The target was a DUF3145 family protein from Actinomycetota, or possibly one domain of it.

Target sequence: MKLDWVAQPAAPGHHRAELNWQGRAGTAGEVASALNAWQRLRFEVTEEGSPGCDGVRYSYTPSLGVFTAITSAAGEVLVPEGRLRAAMERVAVEGGDLAAELDRLTGRAWDEELEPFRYAGDGAPVRWLHAVG

The starting design, a 91-residue minibinder: FRRNLRIVIYPGVTELSDEEFEEAHGLFDWYVAQHLEISDRAAREGWSEERKAAALGEKNREFERRIREFERRAAAARARWRALGLSPNER

Computed backbone of the complex, before any changes:
């Protein structure tokens, strides 16, 4: 199989590829673990959600490491209620900035680091357009 | 039970020649193909999770070995070309 490698305008000398295929639940985590063997990559690996079945996304950058999120059918990060309550309790007890905790829970830093690399041919939020049924 | 998967991969290697890029892309294409083929065959033939994990693990280790060797050769080539004042694609 040959992937469709294209130049990455956001980082001269870098290339990107996208692959869409159908697999079993849990495959995204296995692929993310395998890709992490080349720690200089940046990647996003998703199992897209559907009505009645949440998705999952693994995001990696060399500076931040792996971020794992449950996603809706539309591709939005979902934060379980228990994690929200724990973050509120942690801020109440230890101090700190609740907005920063929410950014951590939703993976904002990974999104900001990865956004420039999403430019080359994948500039639209088409992730939610793959809800086929 | 099927799901669409999206992989967005940004090889963070810079200063590669065109030939070195072709080699890196070939390694990655092979690696992704192995994962897809093993996953499909495991499903079709009803493999245990242990058998599937062992087969994937073998490919992961082989990829890791091959990508480390590639990076070592590319780094050595960079050092030689810099000593000569050349860029990766100059001849």
């Amino acid at each position: 199989m040959k992937l469709d490698w294209v130049a990455q305008p956001a980082a001269p000398g870098h290339h990107r590829a996208e692959l869409n295929w159908q697999g079993r639940a849990g495959t995204a985590g296995e692929v993310a673990s395998a890709l992490n063997a080349w720690q200089r990559l940046r990647f996003e690996v998703t199992e897209e959600g559907s009505p009645g079945c949440d998705g999952v996304r693994y995001s990696y950058t060399p500076s931040l490491g792996v971020f794992t999120a449950i996603t809706s059918a539309a591709g939005e990060v979902l934060v379980p209620e228990g994690r929200l309550r724990a973050a509120m309790e942690r801020v109440a007890v230890e101090g700190g900035d609740l907005a920063a905790e929410l950014d951590r829970l939703t993976g904002r830093a990974w999104d900001e680091e990865l956004e420039p690399f999403r430019y080359a041919g994948d500039g639209a939020p088409v992730r939610w357009l793959h809800a086929v049924g | 039970f099927r799901r669409n998967l999206r992989i967005v991969i940004y090889p963070g290697v810079t200063e590669l020649s065109d030939e070195e890029f072709e080699e890196a892309h070939g390694l990655f294409d092979w690696y992704v193909a192995q994962h897809l083929e093993i996953s499909d065959r495991a499903a079709r033939e009803g493999w245990s999770e242990e058998r599937k994990a062992a087969a994937l693990g073998e490919k992961n280790r082989e990829f890791e070995r091959r990508i480390r060797e590639f990076e070592r050769r590319a780094a050595a080539a960079r050092a030689r070309w810099r000593a000569l004042g050349l860029s990766p694609n100059e001849r």

The site combined target strands, roughly H15 to R24 and L41 to E47, with a helical face bearing E30, V31 and A34 and the loop tryptophans W5 and W38. The binder's first strand paired with both target strands through backbone hydrogen bonds. Its first helix lay against the helical face and the target's N-terminal residues, and its second helix reached target W38. All structures and outcomes here were computed predictions, not measurements. Each candidate was built on the baseline, the best design so far.

The first candidate, P11->D + F63->V, was predicted to leave the stability of the complex about the same. The aspartate kept proline's contacts with target W5 and L41, adding a backbone hydrogen bond to H15 and a salt bridge to R40. However, binder E71 lost its own bridge to R40, and valine did not keep phenylalanine's contact with target W38. Gains and losses may have cancelled.

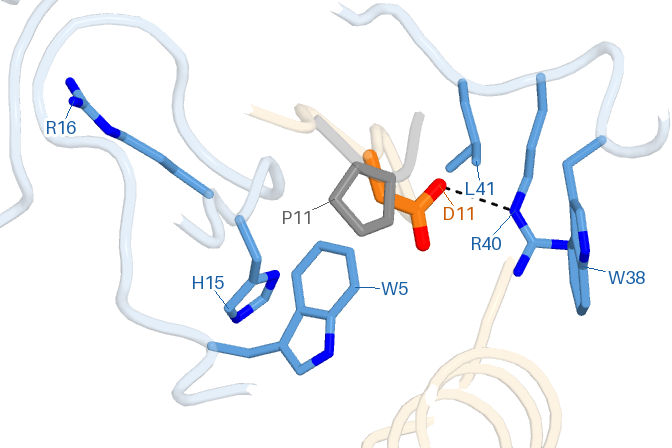
P11->D, with the old side chain in gray, the new one in orange, and target residues including W5, H15 and R40 in blue. Throughout, dashed lines are the polar contacts of just the one model drawn; some don't hold up in repeat predictions, and the text doesn't count them.

F1->Y made no appreciable difference to predicted stability. Both rings only grazed the target near G23 and R24, so the added hydroxyl probably had little to work with.

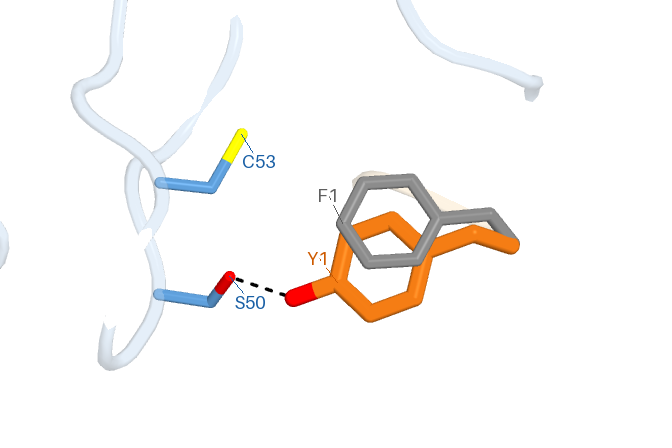
F1->Y beside target S50 and C53.

D29->L + F63->K was also predicted to be neutral. Leucine gave up aspartate's hydrogen bonds to target W5 and the L3 backbone, and rested against nonpolar M1, L3 and L19. Lysine traded packing on target W38 for a hydrogen bond to the A34 backbone.

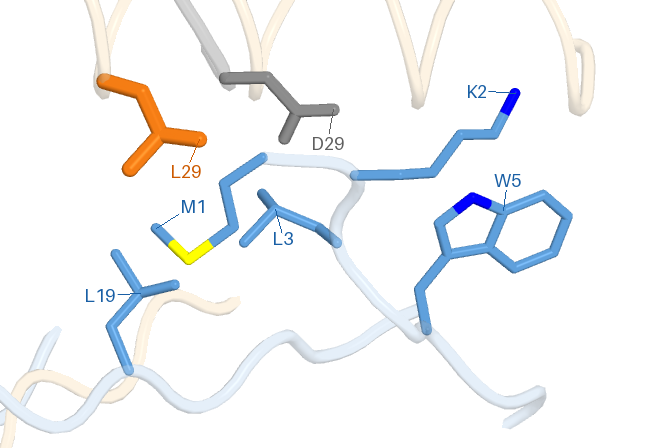
D29->L among target M1, L3, W5 and L19.

With G12->V, predicted stability again held level. Glycine had hardly engaged the target, whereas valine touched H14 and formed a backbone hydrogen bond with R40. These added contacts brought no clear benefit, and the starting design remained the baseline.

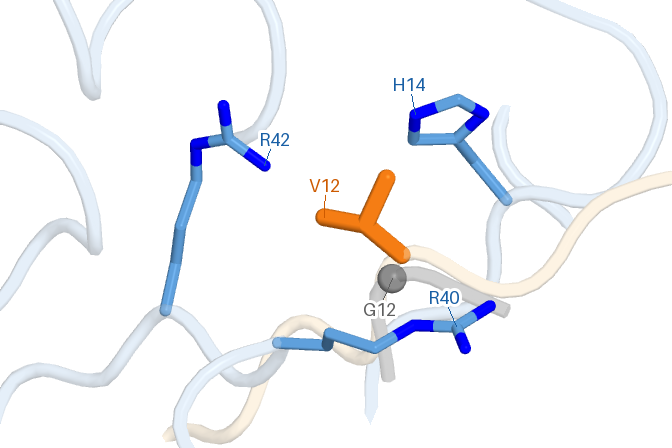
G12->V near target H14, R40 and R42.

H35->V was predicted to stabilize the complex greatly, and it became the baseline. Histidine, in the binder's first helix, had leaned on target A34; valine met both A34 and V31. A compact nonpolar side chain probably suited this hydrophobic patch better than a polar ring, which is costly to bury without a hydrogen-bond partner.

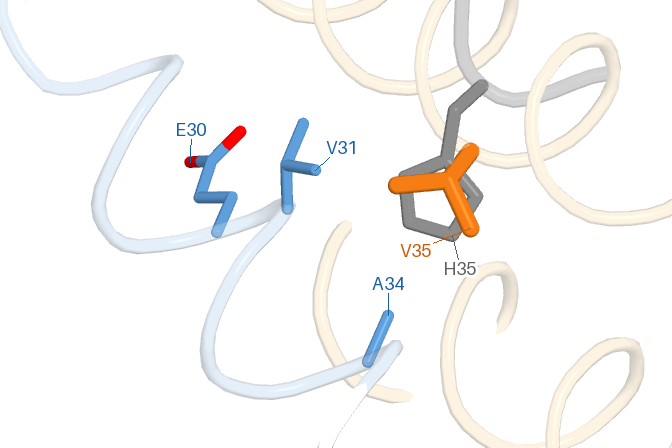
H35->V facing target E30, V31 and A34.

R6->K + H25->F was predicted neither to stabilize nor to destabilize the complex relative to the new baseline. On the binder strand, lysine preserved the salt bridge to target E18 and added contacts with R127 and L129. In the first helix, phenylalanine met target W5 and H15 as histidine had. Both replacements seemed to fill the old roles.

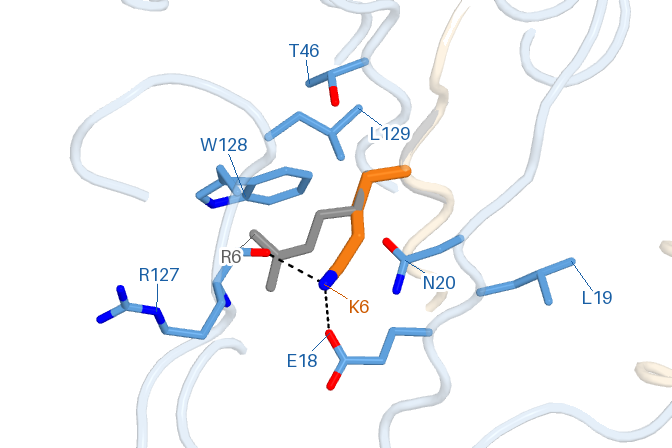
R6->K with target E18, T46 and R127 to L129.

V35->W + A43->W was predicted to destabilize the complex severely. At position 35, tryptophan touched target E30 and A34 but lost V31, while position 43 stayed against target R24. The indole at 35 may have been too bulky for valine's place, although the paired edits left the cause uncertain.

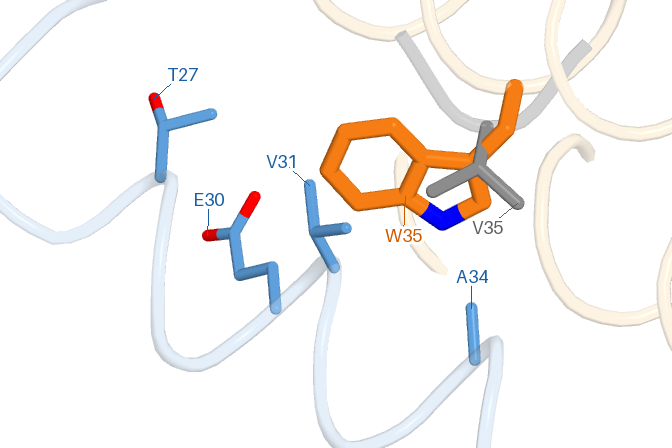
V35->W against target T27, E30, V31 and A34.

For L36->V, the prediction was a large destabilization. From the first helix, leucine had spanned target M1, W21 and V31, and the shorter valine no longer reached V31. Reach probably mattered here, and valine's lower helix propensity may have added to the cost. The side chain that suited position 35 did not suit its neighbor.

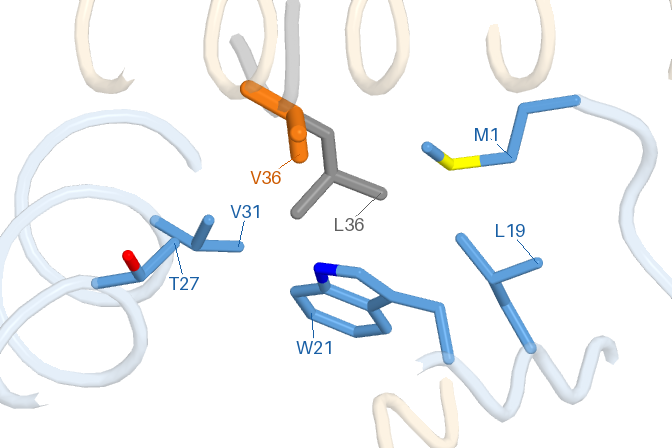
L36->V among target M1, W21 and V31.

R6->K alone left predicted stability essentially unchanged. Lysine packed against target L129 instead of E18 and W128, but retained the E18 salt bridge and the backbone pairing with T46. Either positive side chain appeared adequate.

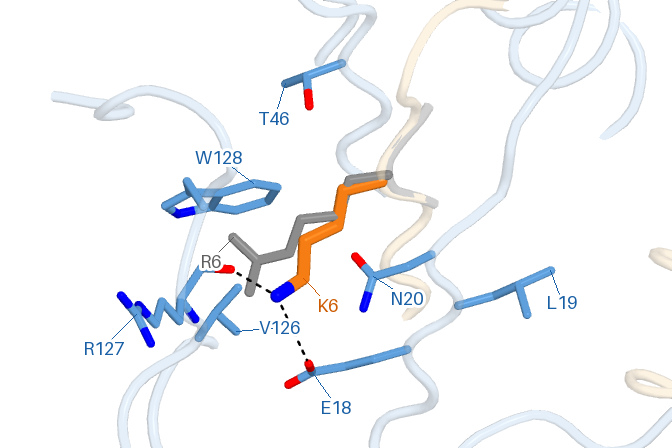
R6->K near target E18, T46 and W128.

R3->H + L36->W was predicted to destabilize the complex sharply. On the binder strand, histidine replaced arginine's salt bridge to target E47 with a hydrogen bond and lost the bonds to the E48 and D54 backbones. Tryptophan contacted target L19 in place of V31. The whole binder shifted, and its N4 lost hydrogen bonds to target Q22 and E48. Either edit could have driven this rearrangement.

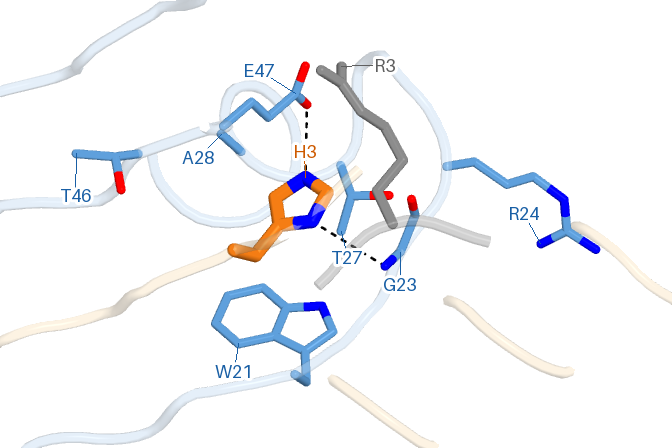
R3->H, with the old binder laid onto the new pose, near target W21, G23 and E47.

V8->S + L36->M was likewise predicted to be strongly destabilizing. Serine kept the strand pairing but exchanged valine's packing against target R16 and E18 for a hydrogen bond to E18. Methionine touched target L19 and missed V31, hinting that leucine's shape mattered as well as its length, though serine may have shared the blame.

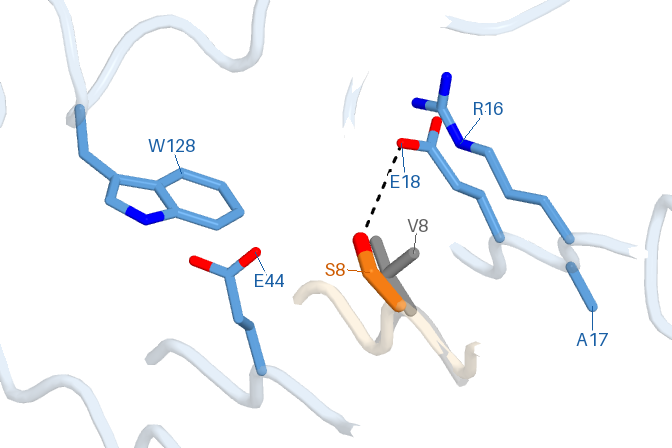
V8->S beside target R16, E18 and E44.

T14->S + A43->Q had little predicted effect. In the binder loop, serine let go of target H14, while glutamine kept alanine's contact with target R24. This tolerance at position 43 lent some support to blaming position 35 in the double-tryptophan candidate, although glutamine is smaller than tryptophan.

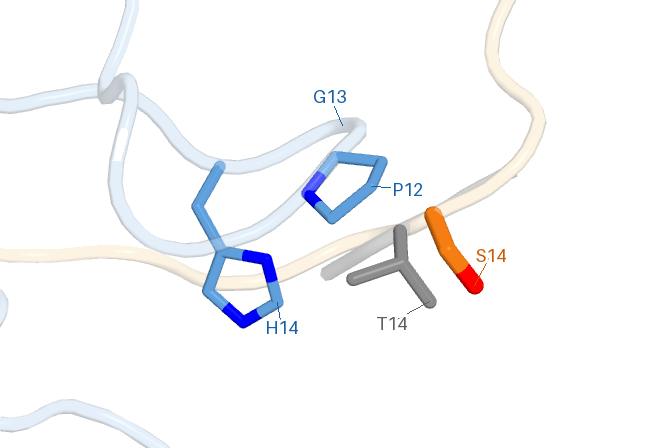
T14->S next to target P12, G13 and H14.

L5->F was predicted to destabilize the complex. Phenylalanine retained leucine's contacts, including target W21, T27 and A28, and added R24. Farther along the strand, however, binder I7 lost packing with target L19, and binder V8 with target R16. The larger ring may have disturbed the seating of the strand.

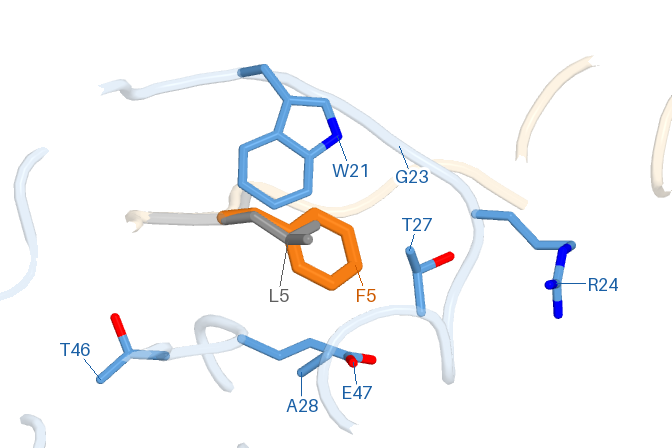
L5->F amid target W21, R24, T27 and A28.

G12->D + Y31->I was predicted to stabilize the complex greatly, and both edits joined the baseline. Glycine had offered only a backbone hydrogen bond to target R40; aspartate added backbone pairing with it and packed against H14 and R40. Neighboring binder P11 also paired with target H15. In the first helix, isoleucine stayed against target A34 but lacked tyrosine's hydrogen bond. A better-anchored loop was one possible explanation, yet G12->V had made similar contacts without benefit, and neither edit was tested alone.

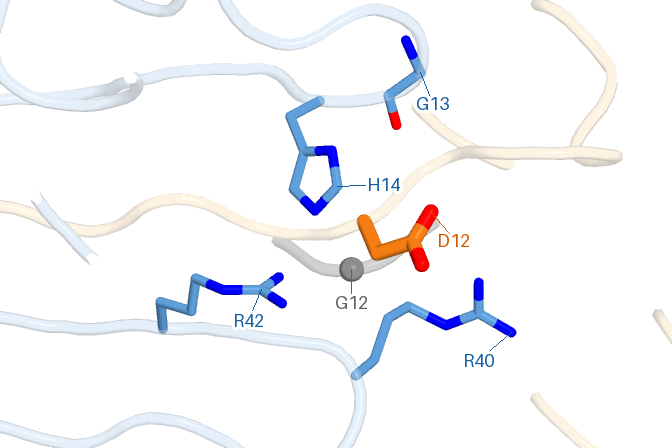
G12->D with target G13, H14, R40 and R42.

P11->M + H25->K was predicted to leave the complex about as stable as that baseline. Methionine kept the backbone bond to target H15 and reached W38 and L41, while lysine retained target W5 but lost histidine's contacts with H15. The changes may have offset each other, and neither was kept.

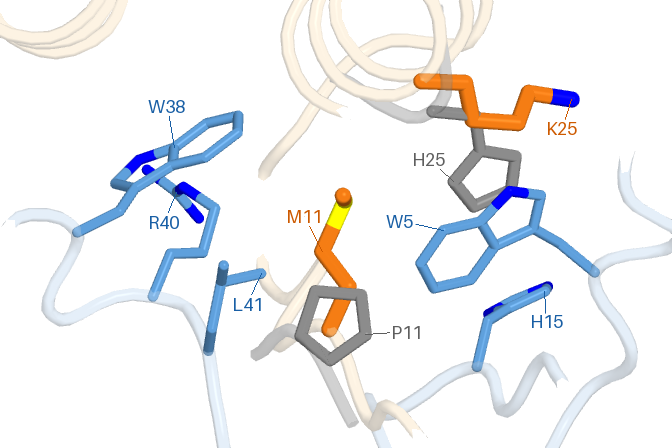
P11->M + H25->K around target W5, H15, W38 and L41.

F28->T + K52->L was predicted to stabilize the complex and was carried forward. Phenylalanine in the first helix had touched target W5, L35, W38 and L41, whereas threonine kept only W5. In the second helix, leucine gave up lysine's salt bridge to target E30. Binder S39 gained a hydrogen bond to target R24, but the contacts did not readily explain the improvement or show which edit produced it.

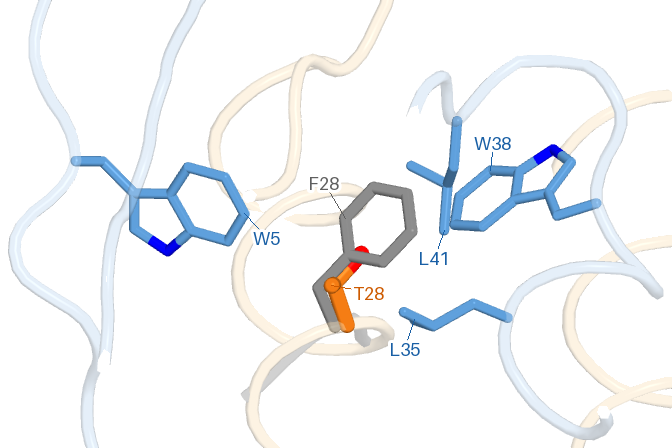
F28->T among target W5, L35, W38 and L41.

That candidate was the best overall. It carried G12->D + F28->T + Y31->I + H35->V + K52->L and was predicted to form a far more stable complex than the starting design, with a confidently modelled interface.

Final sequence: FRRNLRIVIYPDVTELSDEEFEEAHGLTDWIVAQVLEISDRAAREGWSEERLAAALGEKNREFERRIREFERRAAAARARWRALGLSPNER

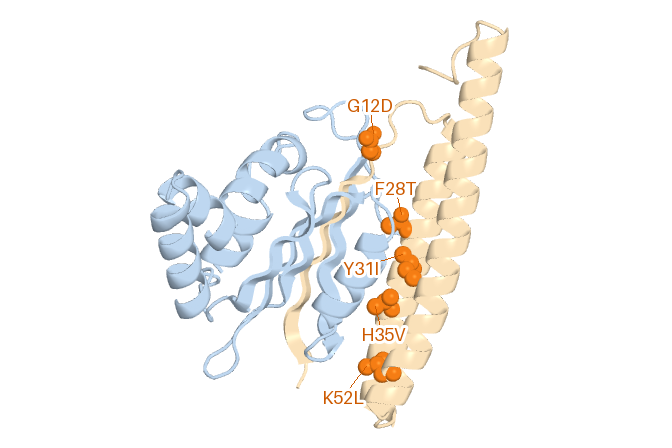
The final complex, with the target in pale blue, the binder in pale orange, and side chains that differ from the start as orange spheres.

Overall, the predictions favored a binder strand, R3 to P11, paired along its backbone with the target's strands. Binder R3 bridged to target E47, and either arginine or lysine at position 6 served target E18. Binder L5, I7, V8, I9 and Y10 supplied packing, while F63, I67 and F70 covered target W38, though most of these were never varied alone. The clearest preferences were for nonpolar side chains of matching size: valine at binder position 35, facing target V31, and leucines at 5 and 36, against target W21. Binder D12 with I31, and T28 with L52, were supported only as pairs.

The predictions argued against phenylalanine at position 5 and a shorter side chain at 36. With less certainty, because the edits came in pairs, they also disfavored tryptophan at 35 or 43, tryptophan or methionine at 36, histidine at 3 and serine at 8. Fit near target W21 and V31 appeared to matter more than simply adding contacts.